# Mutating a minibinder against bacterial cytidine deaminase

The target was a bacterial cytidine deaminase.

Target sequence: MKGSELMELAVQARRRAYTPYSNFKVGAALLARDGRVFLGCNIENAAYSPTNCAERTAIFKAVSEGVLEFAALAVVADSARPVTPCGVCRQVMVEFCQPEMPVYLGNLQGAVKKTTVAELLPGAFTSRDLEQER

Starting binder: GGGNYKNVNKMSREERRKILLKLFREFIKQAPGVDDEAEDWFKFFVKMKLANANLSDEEWDEILEMAEEVFEEYEDEFEEVMERKEEEEENQ

Predicted complex (target, then binder):
């Protein structure tokens, strides 16, 4: 599957976002190594902190089905520039995704930025930090 | 969202090609970090810009084929942009 095709799926996933508080809809599409695609969109909560981002929605769906190996992630929103994942989502990517896994960030104007998990969160806390303390 | 191209399906082939060339030049100006599969990313850019045009599947096939032709004809412009971007990254 091409990165652009994955991005198109993220655009479709965005339409289902639950955003009554911000009206800022984000879509995500996560490609598993076995070829499955897991779609996500942001799901807001009135209490704010229980809000779940599109990226985490897609990753947690895949993990809950026992899928732990991923090839690419696409994320899209109606923003002036390619959308930027929040820090929590970047940390979740580090937990489940290889550092060199491509991440495509886009907007509804067709702009795109290709990056990697490692570039999004340099020097991230990982399980290696726990091993070093033991 | 989409651009102001709601009536592209009513335009002549020549008018559509002029629009696609304009979009190509916008694409190469705004598309940092997509050096692989660039033709496919240009087609994605076209899809987003023409999203409000309400095109049929056949009309989309024609538009995307024309987008491929424009990309291939003007690929030297794309390569110049990518070379300049690569030099900037090496100098940072």
């Amino acid at each position: 599957m091409k990165g652009s095709e994955l991005m198109e799926l993220a655009v479709q996933a965005r339409r289902r976002a639950y955003t009554p508080y911000s009206n800022f809809k984000v879509g995500a599409a996560l490609l598993a190594r076995d070829g499955r695609v897991f779609l996500g969109c942001n799901i807001e909560n009135a209490a704010y902190s229980p809000t779940n981002c599109a990226e985490r929605t897609a990753i947690f769906k895949a993990v809950s089905e026992g899928v732990l190996e991923f090839a690419a992630l696409a994320v899209v929103a109606d923003s002036a520039r390619p959308v930027t994942p929040c820090g929590v989502c970047r940390q979740v990517m580090v937990e489940f995704c290889q550092p060199e896994m491509p991440v495509y960030l886009g907007n509804l104007q067709g702009a795109v930025k290709k990056t990697t998990v490692a570039e999004l969160l340099p020097g991230a806390f990982t399980s290696r930090d726990l091993e070093q303390e033991r | 969202g989409g651009g102001n191209y709601k009536n592209v399906n009513k335009m002549s082939r020549e008018e559509r090609r002029k629009i696609l060339l304009k979009l190509f030049r916008e694409f190469i100006k705004q598309a940092p970090g997509v050096d692989d599969e660039a033709e496919d990313w240009f087609k994605f850019f076209v899809k987003m810009k023409l999203a409000n045009a309400n095109l049929s599947d056949e009309e989309w096939d024609e538009i995307l084929e024309m987008a491929e032709e424009v990309f291939e004809e003007y690929e030297d412009e794309f390569e110049e942009v990518m070379e300049r971007k690569e030099e900037e990254e090496e100098n940072q």

Every structure and outcome here was predicted by computer, and none was checked by experiment.

## Aspartate in place of Pro32, phenylalanine in place of Trp41, tryptophan in place of Phe44

This variant came out ahead of the starting binder in the prediction and became the incumbent. In a binder loop, Pro32 had only grazed the target's Val112, whereas aspartate made backbone hydrogen bonds with target Val112 and Lys114. Proline lacks an amide hydrogen, so its removal may have helped the loop pair with that strand.

In the binder's second helix, Phe41 kept tryptophan's contacts with target Gly3, Ser4, Met7, Tyr104 and Val112, while Trp44 held target Met7, Glu8 and Gly110 but lost Val11. The binder's Glu37 also gained a hydrogen bond to target Tyr104. No single mutation could be credited.

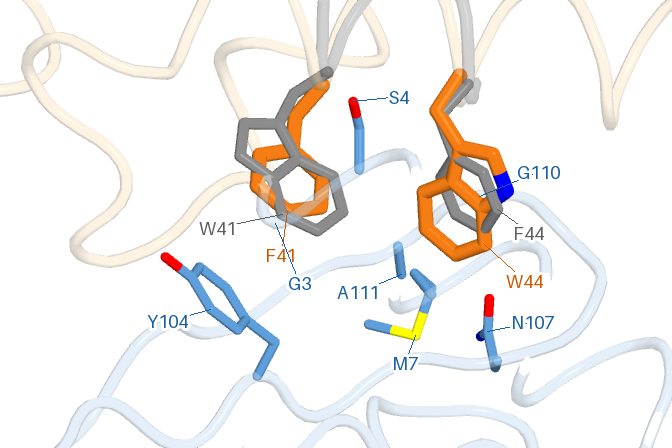
Tryptophan in place of Phe44 and phenylalanine in place of Trp41, with old side chains gray, new ones orange, and target residues including Met7 and Tyr104 blue. Here and below, any dashes link polar atoms that lie close in one sampled model; the discussion ignores those that don't recur across predictions.

## Asparagine in place of Phe27, asparagine in place of Asp32, isoleucine in place of Val34, arginine in place of Lys47

The prediction put this variant far behind the incumbent. The binder's Asn32 lost the backbone bond to target Val112, and Arg47, in the second helix, dropped lysine's salt bridge to target Glu8. The loop's Ile34 added contact with target Lys114, while position 27, in the first helix, stayed peripheral. Losses on both the target's strand and its helix probably added up.

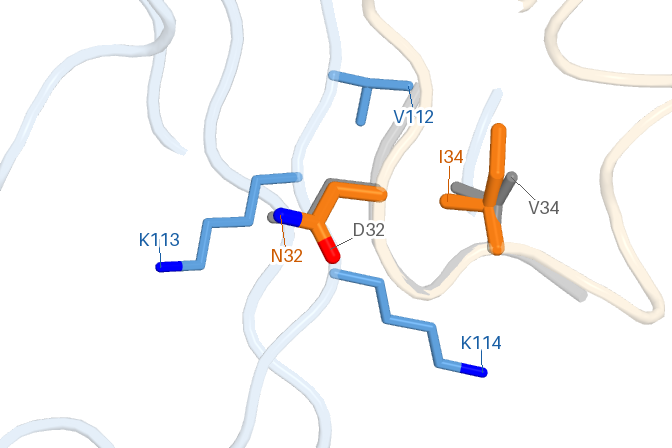
Asparagine in place of Asp32 and isoleucine in place of Val34, beside target Val112, Lys113 and Lys114.

## Tyrosine in place of Val34, glutamine in place of Phe45, tyrosine in place of Met48

This variant came out far behind in the prediction. In the binder's second helix, Gln45 and Tyr48 kept their predecessors' contacts around target Gly110. Tyr34 gained a hydrogen bond to the backbone of target Val112, but the binder's Asp32 lost its own, and Phe41 left target Met7. The bulky tyrosines may have shifted the fit.

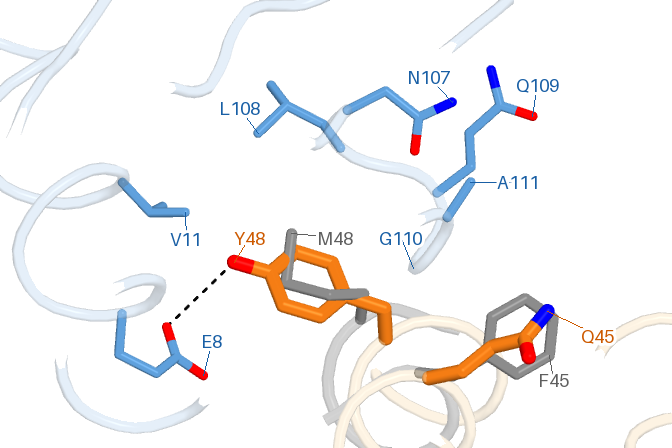
Tyrosine in place of Met48 and glutamine in place of Phe45, near target Leu108, Gln109 and Gly110.

## Arginine in place of Asn9, lysine in place of Arg16, aspartate in place of Asn52

Here the prediction was about level, and the incumbent stayed. These binder positions, in loops and the first helix, had no lasting contact with the target before or after, which probably explained the tolerance.

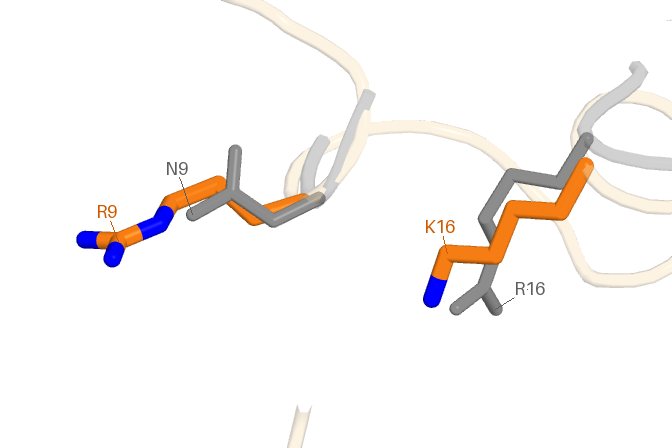
Arginine in place of Asn9 and lysine in place of Arg16, with no target residue close enough to draw.

## Alanine in place of Glu14, phenylalanine in place of Trp44, alanine in place of Glu80

Again the variant roughly tied with the incumbent and was set aside. The binder's Phe44 kept tryptophan's contacts and regained target Val11, so either ring seemed to suit this patch. Both alanines lay away from the interface.

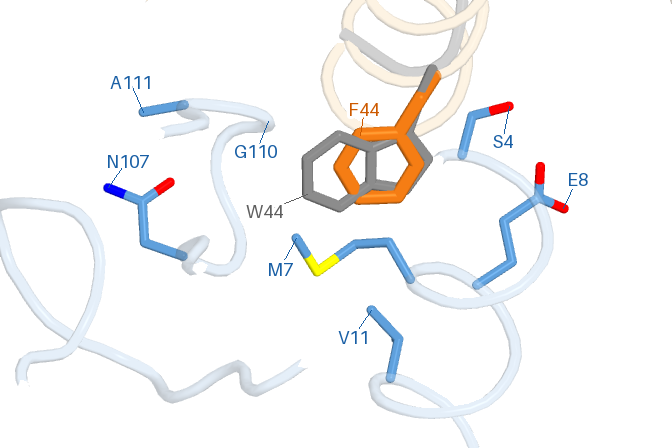
Phenylalanine in place of Trp44, beside target Met7, Glu8, Val11 and Gly110.

## Glycine in place of Ala38, alanine in place of Phe45, arginine in place of Lys49, alanine in place of Glu86

This variant came out ahead in the prediction, and all four mutations passed into the new incumbent. In the binder's second helix, Ala45 still touched target Gly110, suggesting that the large ring had been unnecessary. Arg49 rested against target Gln109, where lysine had made a hydrogen bond. Positions 38 and 86 made no steady contact.

The binder's Lys43 also no longer sat near the target's Lys2. Relief of that repulsion may have helped, though no mutation was tested alone.

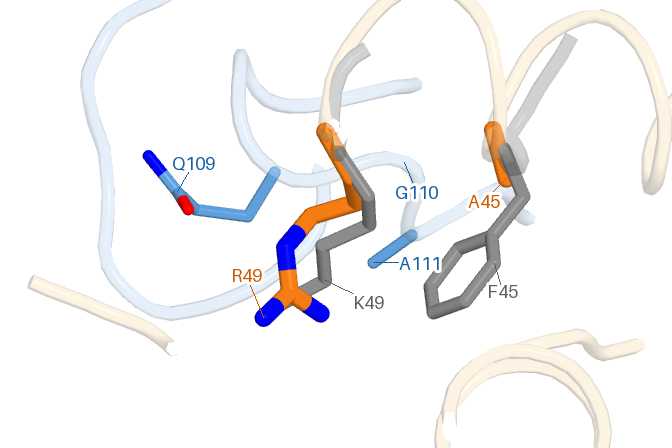
Alanine in place of Phe45 and arginine in place of Lys49, beside target Gln109, Gly110 and Ala111.

## Phenylalanine in place of Ala31, isoleucine in place of Asp32, phenylalanine in place of Glu37, asparagine in place of Met48

The variant fell far behind, and the prediction could not place it reliably. In the incumbent, the loop's Glu37 made a hydrogen bond to target Tyr104 and a salt bridge to Lys114, neither possible for phenylalanine. The binder's Met48 lay against target Val11, Leu108 and Gly110, a nonpolar patch that probably suited asparagine poorly.

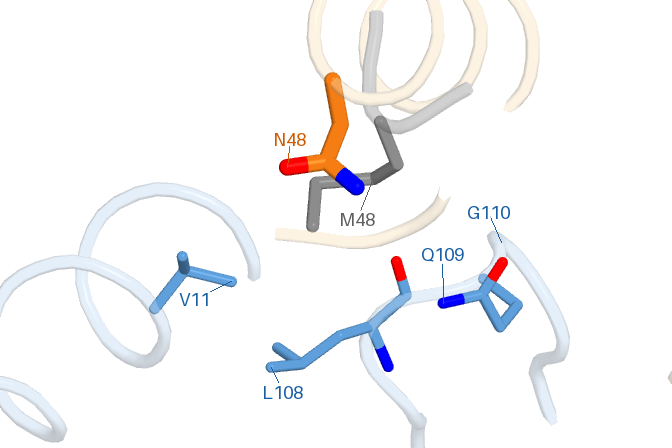
Asparagine in place of Met48, laid onto the incumbent's pose near target Val11 and Leu108.

## Tyrosine in place of Phe27, arginine in place of Glu37, aspartate in place of Ala45

This one came out far behind too, with no trustworthy placement. The binder's Arg37 would have brought positive charge toward target Lys114, and Asp45 would have pressed a carboxylate against target Gly110. Either could have been costly, and the part played by Tyr27 was unclear.

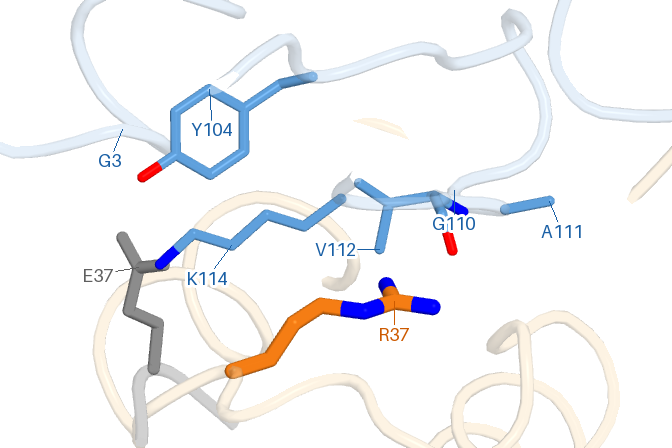
Arginine in place of Glu37, laid onto the incumbent's pose near target Tyr104 and Lys114.

## Glutamate in place of Phe27, glutamate in place of Asp32, threonine in place of Asp40

The prediction left this variant plainly behind. The binder's Glu32 kept the backbone bonds and added a salt bridge to target Lys113, but Thr40, in the second helix, gave up aspartate's bridge to target Lys2. Glu27 only brushed the target. Losing the phenylalanine may have weakened the binder's own packing, but the contacts did not settle the cause.

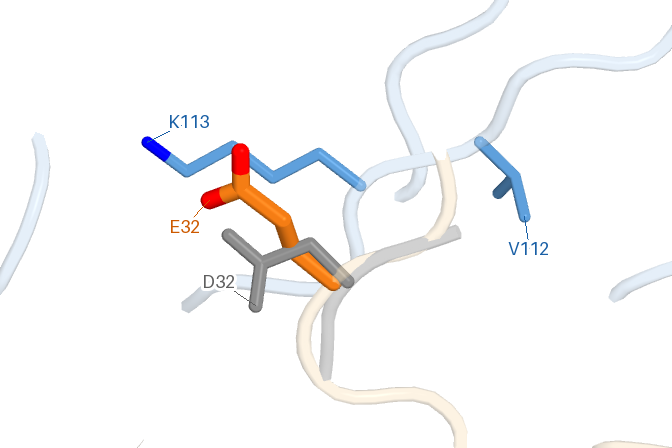
Glutamate in place of Asp32, beside target Val112 and Lys113.

## Methionine in place of Asp32, tryptophan in place of Glu37, methionine in place of Trp44

This variant landed far behind in the prediction. The binder's Met32 preserved the backbone bonds, showing that they did not require aspartate. However, Trp37 traded glutamate's bonds to target Tyr104 and Lys114 for contact with Val112, and Met44 lost target Glu8 and Gly110. The binder's Phe41 and Met48 also shed contacts, suggesting a loosened helix.

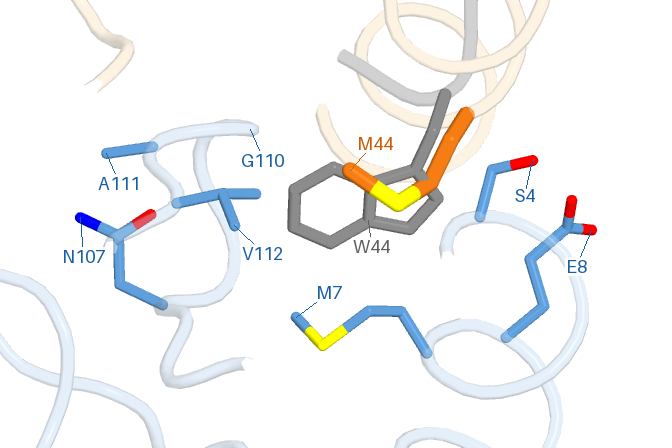
Methionine in place of Trp44, near target Ser4, Met7 and Glu8.

## Threonine in place of Gln30, methionine in place of Glu39, phenylalanine in place of Trp44, lysine in place of Ala51

The outcome was about even, so the incumbent remained. In the binder's first helix, Thr30 still touched target Ala111 but lost glutamine's backbone bond to Val112, with no evident net cost. Phe44 again reached target Val11, Lys51 merely skimmed target Leu108, and Met39 stayed clear.

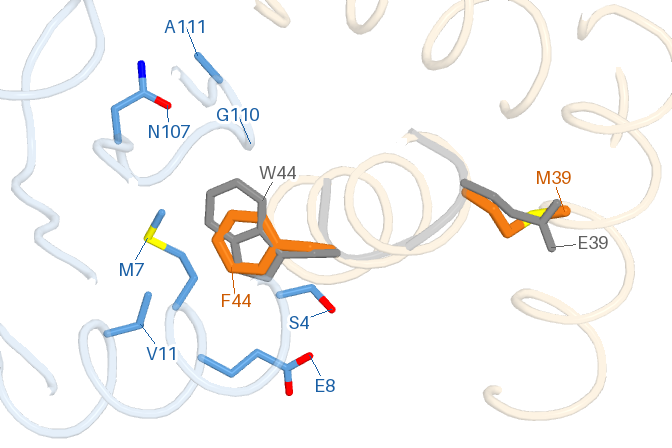
Phenylalanine in place of Trp44 and methionine in place of Glu39, with target Met7, Glu8 and Val11.

## Glutamine in place of Asp32, threonine in place of Asp40, serine in place of Phe41, phenylalanine in place of Met48

Far behind the incumbent, this variant had no dependable predicted position. The binder's Ser41 was probably too small to fill the space between target Met7, Tyr104 and Val112. Thr40 also removed the charge facing target Lys2, and the effects of the four mutations could not be separated.

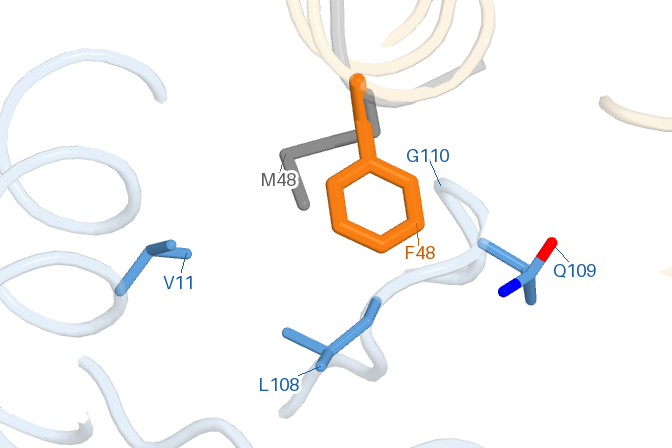
Phenylalanine in place of Met48, laid onto the incumbent's pose near target Val11 and Leu108.

## Glutamate in place of Ala31, isoleucine in place of Val34, lysine in place of Glu37, isoleucine in place of Met48

In the prediction, this variant trailed by a wide margin. The binder's Lys37 lost all of glutamate's contacts, consistent with repulsion from target Lys114. Ile48 exchanged target Gly110 for Gln109, and Phe41 slipped off target Met7. In the loop, Glu31 remained marginal and Ile34 added target Lys114.

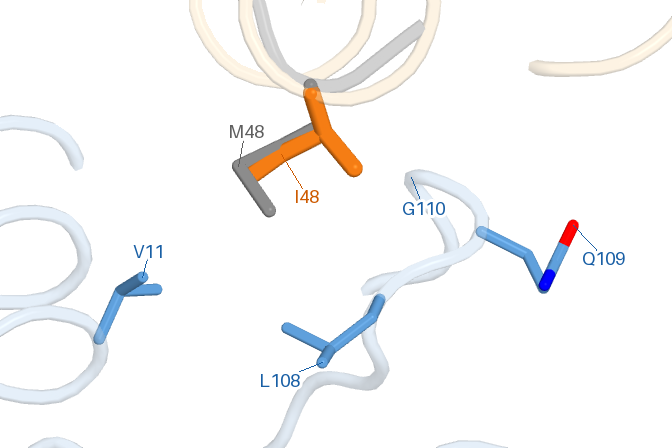
Isoleucine in place of Met48, beside target Val11, Leu108 and Gln109.

## Tyrosine in place of Phe27, glutamate in place of Gly33, leucine in place of Phe41, arginine in place of Lys47

This variant came out plainly behind. The binder's Leu41 kept target Tyr104 and Val112 but no longer reached Gly3, Ser4 or Met7, apparently too small to span helix and strands. The loop's Glu33 sat near the like-charged target Glu119. Tyr27 stayed peripheral, and Arg47 held the bridge to target Glu8 this time, so arginine itself did not preclude it.

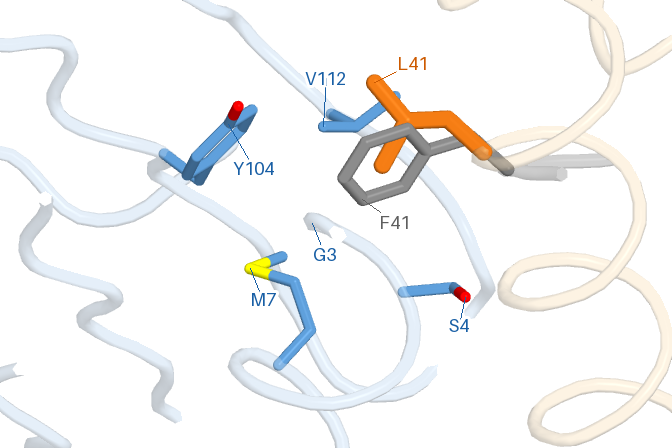
Leucine in place of Phe41, among target Gly3, Ser4, Met7, Tyr104 and Val112.

## Valine in place of Gln30, tryptophan in place of Phe41, phenylalanine in place of Trp44, aspartate in place of Glu79

The prediction showed little difference, and the incumbent was kept. The binder's Trp41 and Phe44 restored the starting rings and covered much the same surface, hinting that the earlier gain had owed more to replacing Pro32. Val30 kept the backbone bond to target Val112, and Asp79 lay outside the interface.

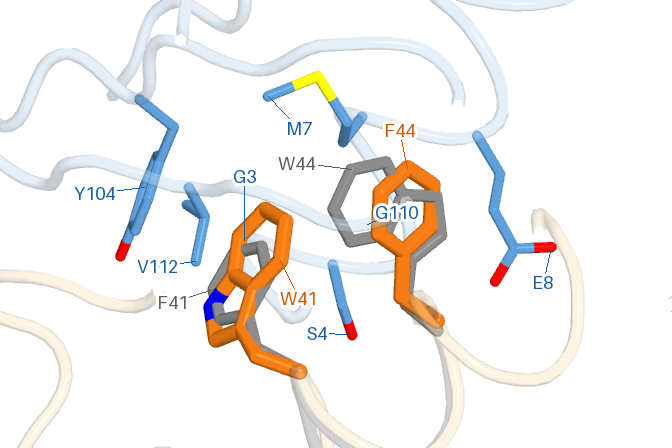
Phenylalanine in place of Trp44 and tryptophan in place of Phe41, beside target Met7, Tyr104 and Val112.

## Methionine in place of Phe27, proline in place of Asp32, serine in place of Glu37, proline in place of Ala45

This variant dropped far behind, with its placement left uncertain. The binder's Pro32 again removed an amide hydrogen from the loop, Ser37 could not form a salt bridge with target Lys114, and Pro45 risked kinking the second helix. Any of these might have contributed.

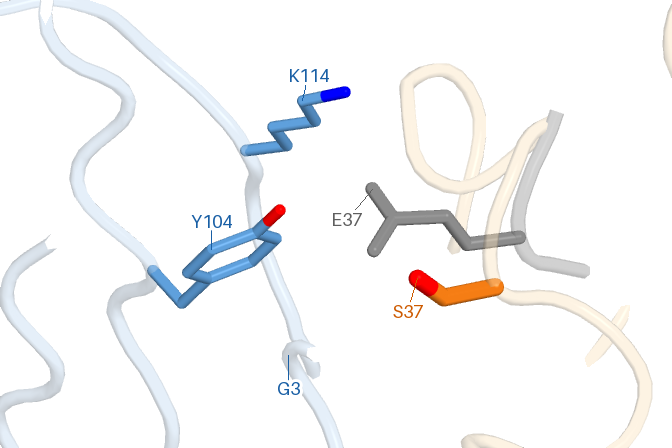
Serine in place of Glu37, laid onto the incumbent's pose near target Gly3, Tyr104 and Lys114.

## Tryptophan in place of Phe41, phenylalanine in place of Trp44, histidine in place of Tyr74, arginine in place of Glu83

This variant drew roughly level and was not carried forward. The exchanged rings again kept their contacts, supporting the view that the two arrangements were interchangeable. His74 and Arg83, in the binder's third helix, stayed off the target.

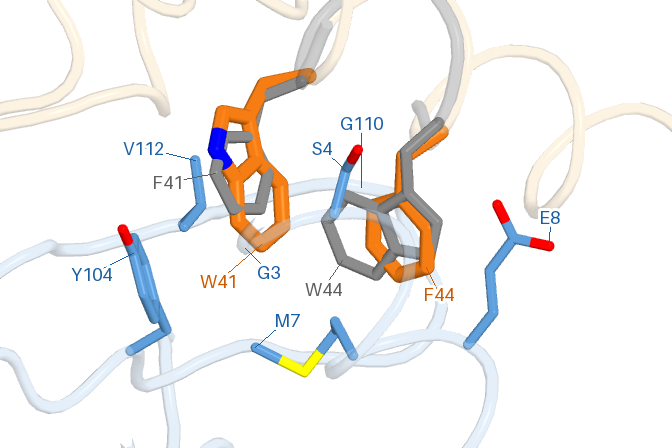
Phenylalanine in place of Trp44 and tryptophan in place of Phe41, near target Met7, Glu8 and Tyr104.

## Leucine in place of Phe27, tyrosine in place of Phe41, asparagine in place of Lys47

The prediction placed this variant far behind. The binder's Tyr41 made a hydrogen bond to the backbone of target Gly110 but left Gly3, Ser4, Met7 and Tyr104, as if the hydroxyl had drawn the ring out of position. Asn47 lost the bridge to target Glu8, and Leu27's closer contact with target Gly110 did not compensate.

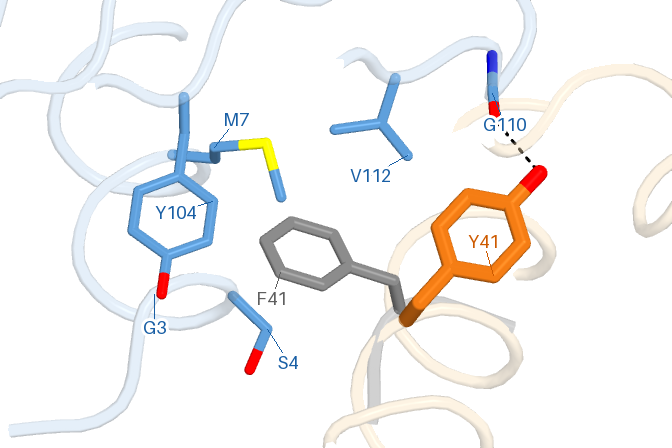
Tyrosine in place of Phe41, near target Met7, Tyr104, Gly110 and Val112.

## Histidine in place of Gln30, valine in place of Ala31, lysine in place of Ala45, phenylalanine in place of Met48

This variant came out far behind in the prediction despite new contacts. The binder's Lys45 bonded to the backbone of target Gln109, Val31 settled against target Val112, and His30 kept glutamine's interactions. However, Phe48 lost target Gly110 and Phe41 lost target Met7. A rigid ring in place of flexible methionine may have displaced the helix.

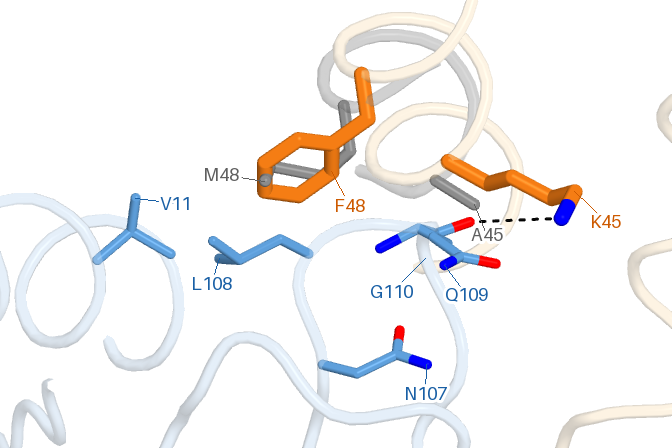
Phenylalanine in place of Met48 and lysine in place of Ala45, near target Val11, Leu108, Gln109 and Gly110.

## What the predictions favored

The best design was the variant that introduced Gly38, Ala45, Arg49 and Ala86 while carrying Asp32, Phe41 and Trp44. It came out ahead of the start, with a confidently predicted interface.

Final binder: GGGNYKNVNKMSREERRKILLKLFREFIKQADGVDDEGEDFFKWAVKMRLANANLSDEEWDEILEMAEEVFEEYEDEFEEVMERKAEEEENQ

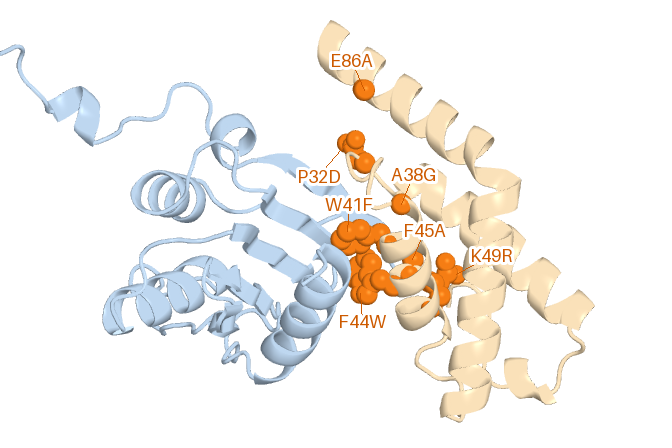
The final complex, with the target pale blue, the binder pale orange, and side chains that differ from the start as orange spheres.

The predictions favored a binder loop that paired its backbone with target Val112 and Lys114, with aspartate rather than proline at position 32. Beside it they favored Glu37, bonded to target Tyr104 and Lys114.

Along the binder's second helix, they favored phenylalanine or tryptophan at 41, spanning target Met7, Tyr104 and Val112, and either ring at 44. Alanine sufficed at 45 against target Gly110, and flexible methionine suited 48 against target Val11 and Leu108. At the edges, the binder's Asp40 and Lys47 complemented target Lys2 and Glu8.

The choices to avoid were inferred from combined mutations. They included positive charge at binder position 37, a smaller side chain or tyrosine at 41, and proline or charge at 45. Every variant that replaced the binder's Phe27, Glu37 or Met48 came out behind, and added hydrogen bonds did not rescue those that lost contact between binder position 41 and the target's Met7.